The target is a putative phage-associated protein from Propionibacteriaceae.

Target sequence: MVTPRDVADYIAGTGFTLTGEMQLQKLLYYVQAWSLAWDGSPVFDESIEAWTDGPVLRSIRHVDLTSLGHHVPTDLTQSQRATVDAVLRHYGNHGGKYLSGVTHGEKPWRQARQGLAADEPGSTPIDPATMMREYSTQAAQGRGPTRRATFTAADHDRADLLHRGARISRQWSRAMALLAR

Starting antibody Fv, with the heavy and light chains each numbered sequentially: VH: EVQLQESGPSLVKPSQTLSLTCSVTGDVNNGYSMSWIRKFPGNKLEYMGYIKGDGEIHYHPSLKSRISITRDTSKNQYYLQLNSVTTEDTATYYCARGLFDYWGQGTSVTVSS VL: DIVLTQSPATLSVTPGDSVSLSCRASQSIDRRLHWYQQKSHESPRLLIKYASLLESGIPSRFSGSGSGTDFTLSINSVETEDFGMYFCQQDYQKTPTFGGGTKLEIK

Co-folded model of the target and the binder:
């Protein structure tokens, strides 16, 4: 099972420089958000809470950014890695304060903050179903990140070797892999 | 998709300064580190140095006294300067981003009288 | 400095053969070992990161294994486009280093 720390270690391992904990928290939020929108499943199981300054993962609180990337996990799937890459491309040029502001304008955080003053402390879990709906809607409107095609023999074909011909943009270099077909 | 392209002179005289530019187009993201790597005749690869997204710089210790890496984020360009070159600096020079997942095409530099 | 020793220096194979290329580090580097391919007149291409993570767009006939000091790149059923140079690289230390390379050539 992949943890938020595992994803953070992977991010640091890409050569991307994190500017602070707030940025990391929001990038991890968007990794989960877009995994729900694109794949219908979370990357990690930890609940994300709606704090005053945006979505927060408790396990990432007070993380030493210099400790990240020493142990890079090998159990992220290719689709999960592609999602991280897309999130970094789209959100990674922005600092944590900017990204916090973006989350404040989106339904998942706002719904979890219902009934609270703007500066009032709170820790209500953000609803994954609301996340899935919000970011699927953004995708349908042409907003948000785009993910490269990740069609490989790994996640989509591991139970059916004969379905290889069903995918057009295979990054599989075997010439005429279905020659017998 | 991001594209990297090195440019600069192909011939430099000994004792002069080699100056190269890495231009970035496409999915520009200044948060990633940019490294300079060279390949000598005989297929030996050598890391030279990097500049991180926050501007922190690192140089290979053997080059530290004569190398300078800088960038201009408004132009999406990264620069390499190598002072006091000798014929042993003859190589193909690359820029590479992040975990070297994107490389430029390389530029061949000969140091000769 | 961490020295990476690649073996063999040259490997001559027929298309369809399966091969293994070795990279040995002079000290433990955990899984911080990456594999690159460089064909004639091309730039290096990242194949495998962190010993075993296949890069997006790389054919599944490539795989990597190992941790600590001994690492292997495997190619299952070599294709004609696979011939070229293969390099390992570590970033366990702040100064990355590369192996000397293995030339995969047709025989």
């Amino acid at each position: 099972m992949v943890t938020p720390r595992d994803v953070a270690d992977y991010i640091a391992g890409t050569g991307f420089t994190l500017t602070g904990e707030m940025q990391l928290q929001k990038l991890l939020y968007y990794v989960q958000a877009w995994s729900l929108a694109w794949d219908g499943s979370p990357v990690f199981d930890e609940s994300i809470e709606a704090w005053t300054d945006g979505p927060v993962l408790r396990s990432i609180r007070h993380v030493d950014l210099t400790s990240l990337g020493h142990h890079v996990p090998t159990d992220l799937t290719q689709s999960q890695r592609a999602t991280v890459d897309a999130v970094l491309r789209h959100y990674g040029n922005h600092g944590g304060k900017y990204l916090s502001g973006v989350t404040h304008g989106e339904k998942p955080w706002r719904q979890a903050r219902q009934g609270l003053a703007a500066d009032e402390p709170g820790s209500t879990p953000i609803d994954p179903a609301t996340m899935m709906r919000e970011y699927s809607t953004q995708a349908a409107q042409g907003r948000g990140p785009t993910r490269r095609a990740t069609f490989t023999a790994a996640d989509h074909d591991r139970a059916d070797l004969l379905h290889r011909g069903a995918r057009i943009s295979r990054q599989w270099s075997r010439a005429m892999a279905l020659l017998a077909r | 998709e991001v594209q990297l392209q090195e440019s600069g002179p192909s011939l430099v005289k000994p004792s002069q300064t080699l100056s190269l530019t890495c231009s970035v187009t496409g999915d520009v993201n200044n948060g990633y580190s940019m490294s300079w790597i060279r390949k000598f005749p005989g297929n030996k690869l050598e890391y030279m140095g990097y500049i991180k997204g926050d501007g922190e710089i690192h140089y290979h210790p053997s080059l530290k006294s004569r190398i300078s890496i800088t960038r201009d984020t408004s132009k999406n360009q990264y620069y390499l300067q190598l002072n006091s070159v000798t014929t042993e600096d003859t190589a193909t020079y690359y820029c590479a981003r992040g975990l070297f997942d994107y490389w430029g095409q390389g530029t061949s530099v000969t140091v000769s009288s | 400095d961490i020295v990476l020793t690649q073996s063999p220096a040259t490997l001559s194979v027929t298309p369809g053969d399966s091969v293994s290329l070795s990279c040995r580090a002079s000290q433990s580097i955990d899984r911080r070992l990456h594999w690159y391919q460089q064909k004639s007149h091309e730039s290096p291409r990242l194949l495998i990161k962190y010993a075993s993570l296949l890069e997006s767009g790389i054919p599944s006939r490539f795989s990597g294994s190992g941790s600590g000091t001994d690492f292997t790149l495997s190619i299952n059923s070599v294709e004609t486009e696979d011939f070229g140079m293969y390099f390992c690289q570590q970033d366990y230390q702040k100064t990355p280093t590369f192996g000397g390379g293995t030339k995969l050539e047709i025989k």

All structures and outcomes here are computational predictions, untested by experiment.

The first variant combines heavy G53M and D54E in CDR-H2. In the starting design, which serves as the initial template, the Gly53 backbone hydrogen-bonds to target Thr17, and Asp54 packs against the same loop residue. Predicted affinity falls sharply relative to the template. No reliable binding pose emerges. Both replacements are larger and may crowd Thr17, although their effects cannot be separated.

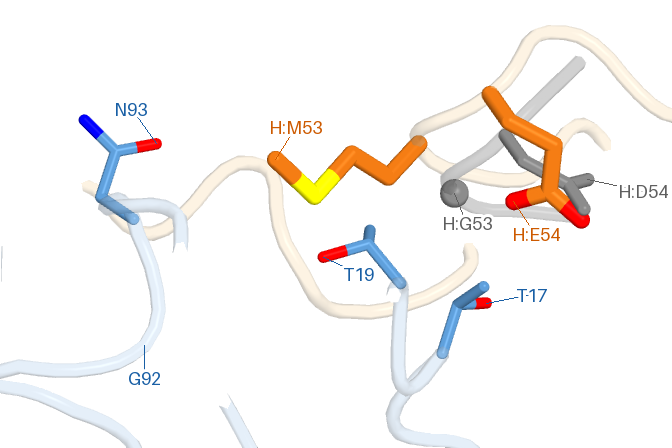
Heavy G53M and D54E near target Thr17 and Thr19, with old side chains in gray, new ones in orange and target residues in blue. Dashes in these pictures mark polar contacts in a single prediction; the text counts only contacts that most of the models share.

Heavy V28P alters a CDR-H1 residue whose backbone hydrogen-bonds to target Asn93. In this variant, the modelled interaction is weakened. Pro28 only grazes Asn93. Proline has no amide hydrogen and restricts the backbone, either of which could disturb this part of the loop.

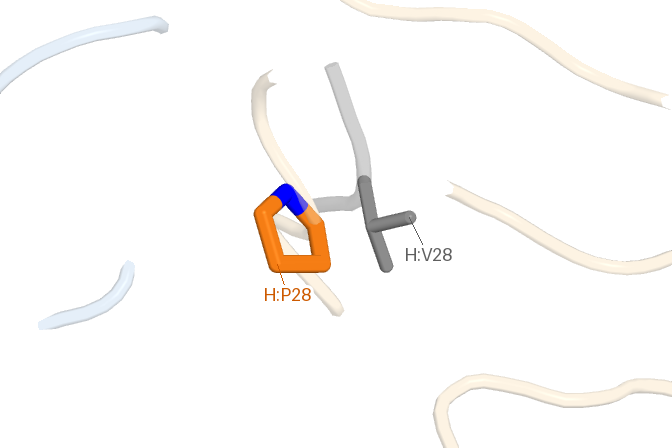
Heavy V28P, with no target residue near enough to be drawn.

Light R31W and R32S replace neighbouring CDR-L1 arginines: Arg31 lies against target Thr74, and Arg32 hydrogen-bonds to the backbone of target Gly69. Carrying both, the binder is predicted to interact far more weakly than the template. Its position on the target becomes uncertain. A rigid indole and a short serine are probably poor substitutes for flexible donors that can reach this target loop.

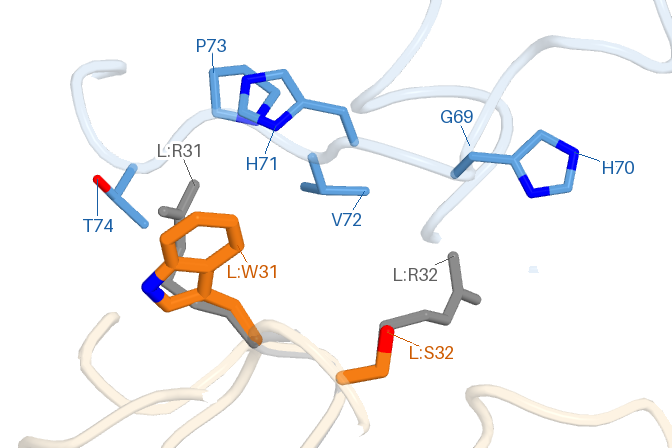
Light R31W and R32S, overlaid on the template pose, beside target Gly69 to Thr74.

Heavy N30L and M34W both fall in CDR-H1, where the Asn30 backbone hydrogen-bonds to target Asn93 and Met34 has no persistent target contact. The predicted effect is a much looser hold, and no dependable pose is found. Leucine could in principle keep a backbone bond, so the pair may act by reshaping the loop, for instance through the bulk of tryptophan.

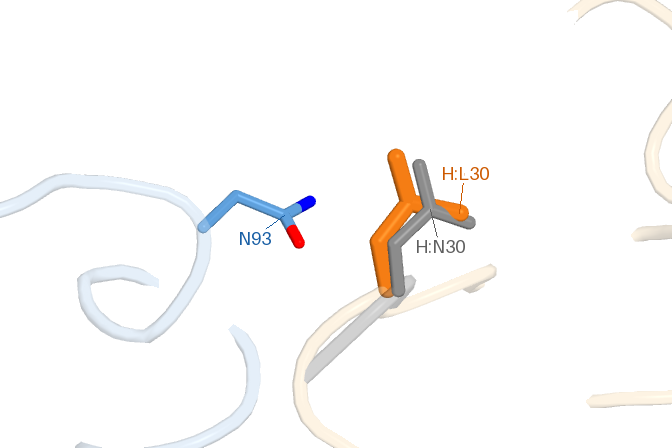
Heavy N30L beside target Asn93.

Heavy Y32V is paired with heavy L99N. Tyr32, in CDR-H1, rests on target Thr14, Phe16 and Leu88, while Leu99, in CDR-H3, shares a main-chain hydrogen bond with Thr14. According to the model, the pair probably lowers affinity greatly. The complex cannot be placed with confidence. Removing an aromatic ring and an aliphatic side chain plausibly leaves the surface around Thr14 poorly covered.

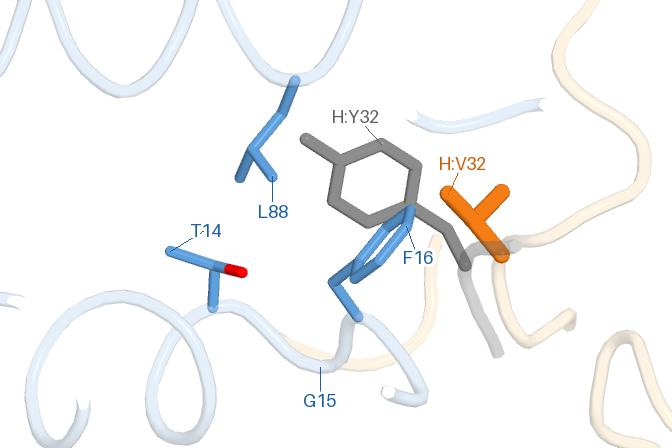
Heavy Y32V, overlaid on the template pose, with target Thr14, Gly15, Phe16 and Leu88.

Heavy Y32S removes the same ring from target Thr14, Phe16 and Leu88, and heavy S33R changes its neighbour, whose backbone pairs with that of target Gly15. Computed affinity is greatly decreased relative to the template, again without a trustworthy pose. Serine offers little to a largely nonpolar patch, and arginine may not fit where the two backbones meet.

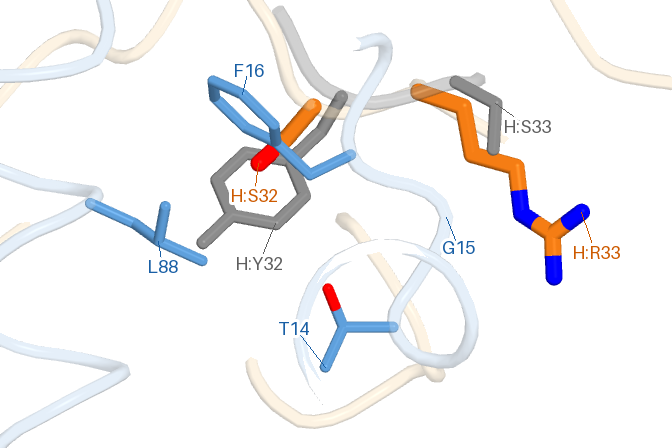
Heavy Y32S and S33R with target Thr14, Gly15, Phe16 and Leu88.

Heavy G31N and G53T add side chains to glycines in CDR-H1 and CDR-H2 that both hydrogen-bond to target Thr17 through their backbones. In this variant, the predicted interaction is weakened. Asn31 keeps the main-chain pairing, adds hydrogen bonds to Thr17 and the target Gly92 backbone, and touches target Phe16. Thr53 packs on Thr17 without the former bond. Heavy Tyr32 exchanges target Leu88 for Gly15, while heavy Ser33 loses its pairing with Gly15 and heavy Asp54 leaves Thr17. The local gains appear to be outweighed by displacement of the neighbours.

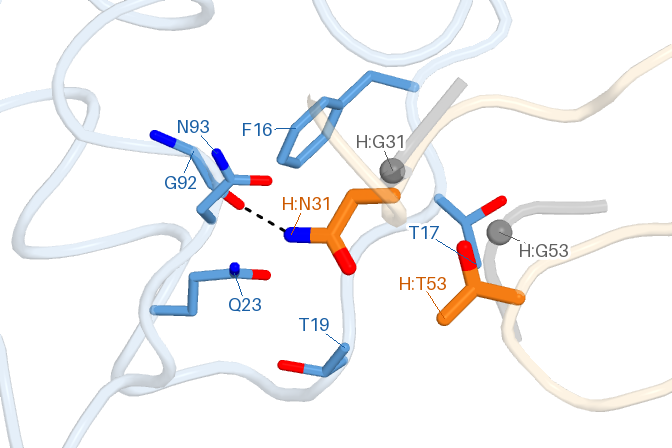
Heavy G31N and G53T near target Phe16, Thr17, Thr19 and Gly92.

Heavy N29D accompanies light Y50R. Asn29, in CDR-H1, hydrogen-bonds to the backbone of target Leu88. Tyr50, in CDR-L2, bonds to the backbone of target Gly13 and packs on Gly13 and Val72. With these mutations, the binder is expected to interact far more weakly than the template. No credible pose results. Aspartate cannot donate a hydrogen bond to a carbonyl as asparagine can, and arginine lacks the tyrosine ring, so either could be responsible.

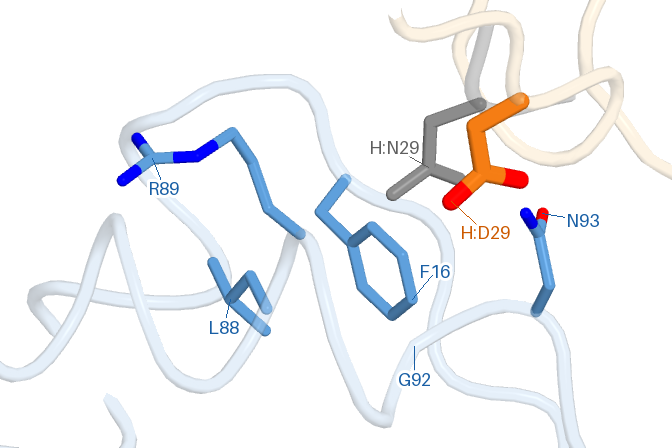
Heavy N29D, overlaid on the template pose, near target Leu88, Arg89, Gly92 and Asn93.

Heavy Y32T changes only the tyrosine that covers target Thr14, Phe16 and Leu88. The modelled hold becomes much looser, and the pose is unresolved. This mutation isolates position 32 and suggests that a small, branched side chain cannot replace the ring as an anchor.

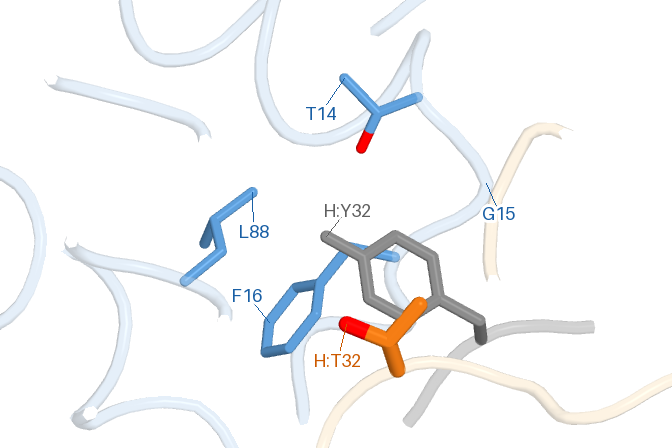
Heavy Y32T with target Thr14, Gly15, Phe16 and Leu88.

Heavy Y102D replaces a CDR-H3 tyrosine that hydrogen-bonds to target Arg148. By the model's estimate, it probably boosts affinity greatly, and the variant becomes the template. Asp102 itself hardly reaches Arg148. Elsewhere, light Lys49 forms a salt bridge with target Asp85 and no longer lies close to the like charge of target Arg81, and the heavy Ser33 side chain bonds to the target Gly15 backbone. Heavy Val28 loses its bond to target Asn93, and heavy Tyr32 leaves target Leu88. The gain may reflect a resettling of the interface, since the mutated residue's own contacts do not explain it.

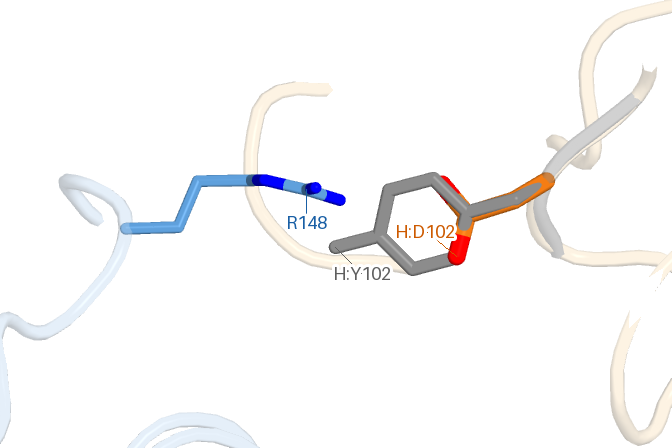
Heavy Y102D and target Arg148, with the preceding design overlaid on the variant's pose.

Heavy G31R and L99I change residues that pair, backbone to backbone, with target Thr17 and Thr14, respectively. Predicted affinity is increased relative to the template, and both mutations are carried forward. Arg31 preserves the pairing, adds a side-chain hydrogen bond to the Thr17 backbone, and lies along target Phe16, Thr17 and Thr19. Ile99 packs on Thr14 in place of the main-chain bond, and heavy Val28 regains its bond to target Asn93. A long side chain with a polar tip plausibly suits this target loop, but the credit cannot be divided between the mutations.

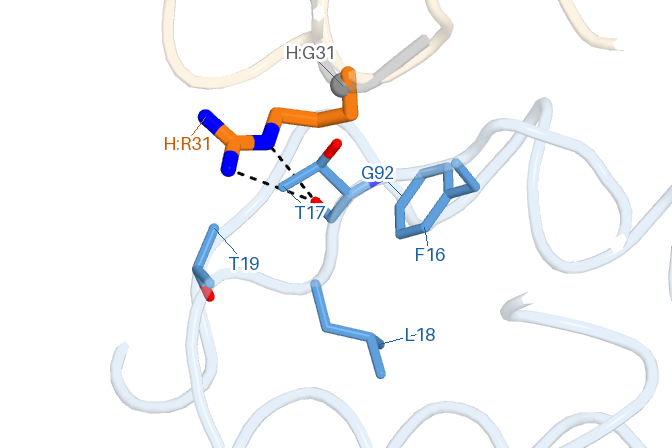
Heavy G31R beside target Phe16, Thr17, Leu18 and Thr19.

Heavy Y32L is combined with light D30P. Tyr32 now packs on target Phe16, whereas Asp30, in CDR-L1, makes no lasting target contact. In this variant, the computed interaction is severely weakened. Leu32 still touches Phe16, and Pro30 stays clear of the target. Heavy Asp27 gains contact with target Arg89, but heavy Asn29 leaves target Asn93 and heavy Ser33 loses its side-chain bond to target Gly15. Hydrophobicity alone may be insufficient at heavy position 32, though proline could also distort CDR-L1.

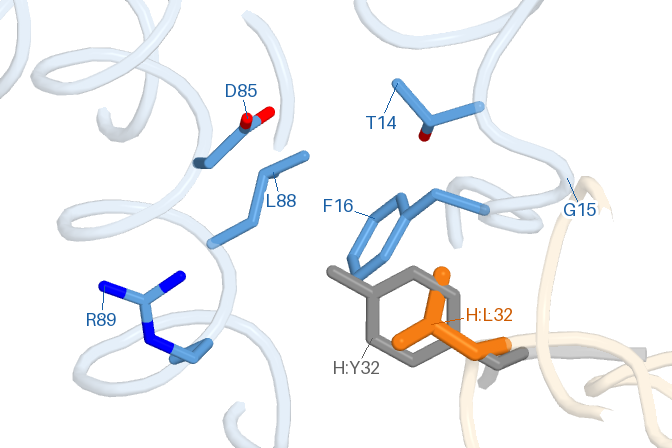
Heavy Y32L near target Thr14, Phe16 and Leu88.

Heavy D102Y restores the original tyrosine, alongside light R31K. In the current template, Asp102 forms a salt bridge with target Arg148, and light Arg31 bonds to the target Val72 backbone and packs on target Thr74. Carrying both mutations, the binder has a stronger predicted interaction, and it becomes the template. Tyr102 hydrogen-bonds to Arg148, Lys31 hydrogen-bonds to Thr74, and heavy Tyr32 recovers target Thr14. Heavy Asn29, Asn30 and Ser33 lose bonds to target Leu88, Asn93 and Gly15, respectively. The contacts do not show why reversing a favorable mutation succeeds here. Lysine may compensate, or the preference at position 102 may depend on the mutations adopted since.

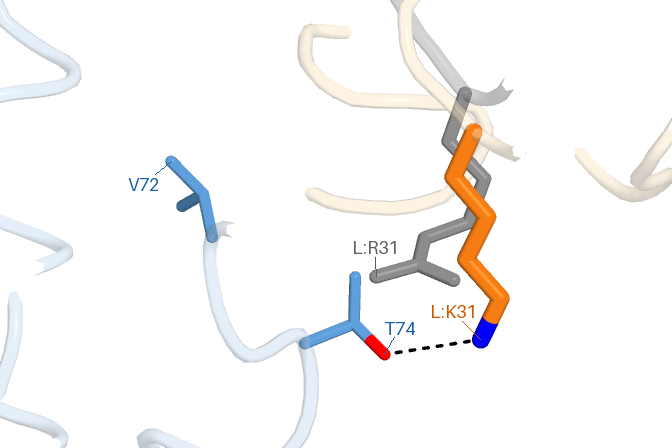
Light R31K with target Val72 and Thr74.

Heavy D27V and N29Q alter CDR-H1, where Asp27 packs on target Arg89 and forms a salt bridge with target Arg148, and Asn29 rests against target Asn93. The expected result is a much looser hold. Val27 loses the bridge and only brushes Arg89, while Gln29 shifts to Arg89, packing on it and bonding to its backbone. Removing a carboxylate from beside these arginines is a likely cost, although the longer amide may contribute.

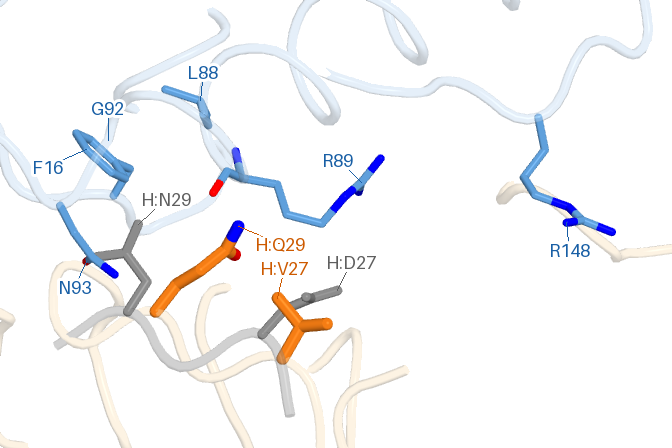
Heavy D27V and N29Q near target Arg89, Asn93 and Arg148.

Heavy D54E is paired with light Y50L. Asp54 lies against target Thr17, and Tyr50 packs on target Gly13 and Val72 while bonding to the Gly13 backbone. In the model, the pair probably lowers affinity substantially. Glu54 adds a hydrogen bond to Thr17, but Leu50 retains only Val72. Light Lys31 exchanges its bond to target Thr74 for packing, and light Leu53 leaves Thr74. Loss of the ring and hydroxyl at Gly13 could explain the result, yet Glu54 also appears in an earlier unfavorable variant and cannot be excluded.

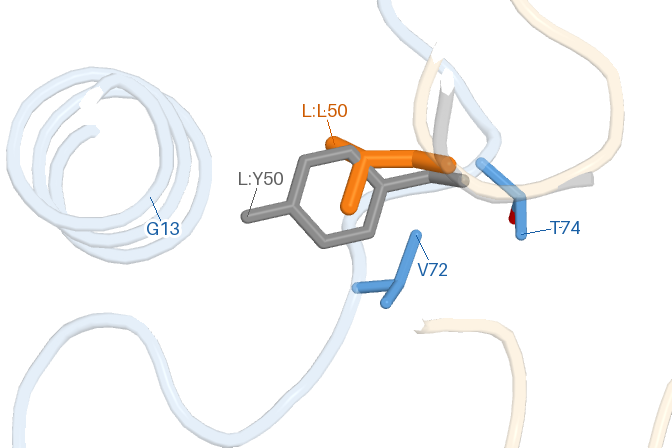
Light Y50L with target Gly13, Val72 and Thr74.

Heavy Y32W and G53Q enlarge the tyrosine on target Thr14 and Phe16 and a glycine that now scarcely meets target Thr17. Predicted affinity drops steeply relative to the template. Trp32 keeps both partners and reaches target Leu88, while Gln53 gains nothing at Thr17. Heavy Val28 and Ser33 lose their backbone bonds to target Asn93 and Gly15, and the bonds of heavy Arg31 rearrange. The added bulk at either position may push CDR-H1 out of alignment.

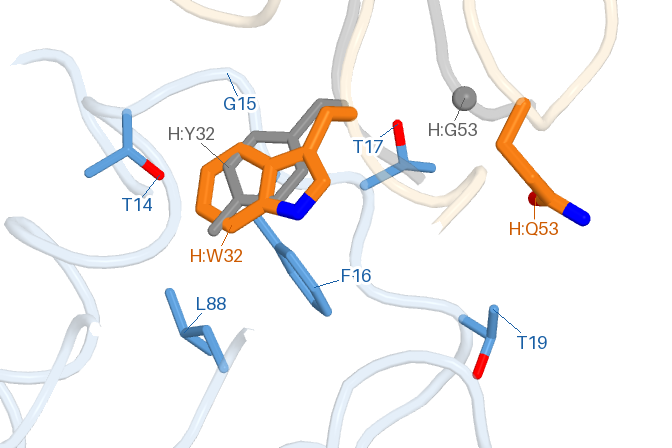
Heavy Y32W and G53Q near target Thr14, Phe16, Thr17 and Leu88.

Heavy D54T and Y102E replace the aspartate that packs on target Thr17 and the tyrosine bonded to target Arg148. In this variant, the modelled interaction is greatly weakened. Glu102 forms a salt bridge with Arg148, but Thr54 nearly loses Thr17, and heavy Tyr32 leaves target Thr14. Reduced packing on this target segment may outweigh the new charge pair, though neither mutation is tested alone.

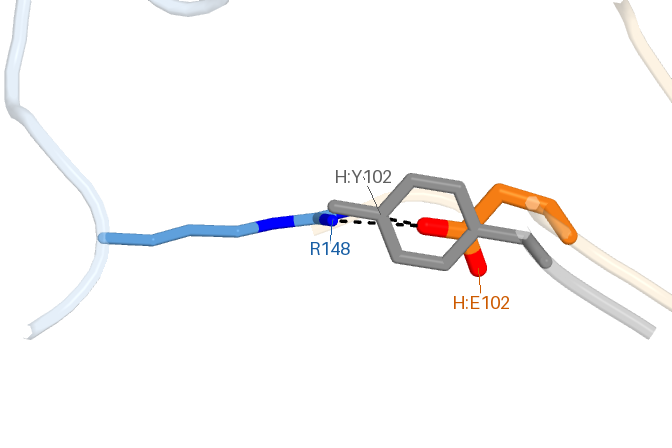
Heavy Y102E beside target Arg148.

The best design carries heavy G31R, heavy L99I and light R31K, with heavy Tyr102 restored. It has a confidently modelled interface and is predicted to bind far better than the starting Fv.

Final sequence: VH: EVQLQESGPSLVKPSQTLSLTCSVTGDVNNRYSMSWIRKFPGNKLEYMGYIKGDGEIHYHPSLKSRISITRDTSKNQYYLQLNSVTTEDTATYYCARGIFDYWGQGTSVTVSS VL: DIVLTQSPATLSVTPGDSVSLSCRASQSIDKRLHWYQQKSHESPRLLIKYASLLESGIPSRFSGSGSGTDFTLSINSVETEDFGMYFCQQDYQKTPTFGGGTKLEIK

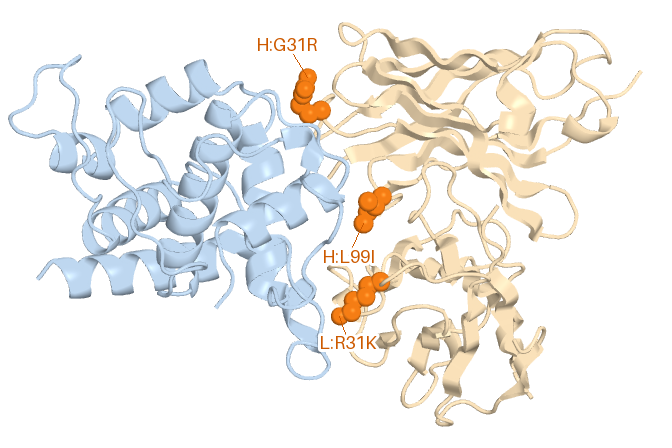
The final complex, with the target in pale blue, the binder in pale orange and side chains that differ from the start as orange spheres.

The predictions favor a binder that follows target Thr14 to Thr19 closely, with heavy positions 31 and 33 pairing with the backbones of Thr17 and Gly15. Tyrosine is preferred at heavy 32, over target Thr14 and Phe16, as every variant replacing it fares far worse. Long, polar arginine at heavy 31 and aliphatic isoleucine at heavy 99 are favored together. Heavy Gly53 and Asp54 are best retained beside target Thr17, although their replacements occur only in combinations.

On the light chain, the models favor Tyr50 against target Gly13 and Val72, and flexible, basic donors at positions 31 and 32 for target Thr74, Gly69 and His70. Light Lys49 and Leu53 also meet target Tyr10 and Arg81, respectively, but are untested. Target Arg148 pairs with the acidic heavy Glu1 and Asp27, while heavy 102 accommodates tyrosine or aspartate depending on context.

The predictions argue against proline at heavy 28, added bulk at heavy 53, and removal of the anchoring tyrosines or heavy Asp27. They also caution against judging a mutation by a new hydrogen bond or salt bridge alone, since such gains repeatedly accompany a weaker computed interaction when neighbouring contacts are lost.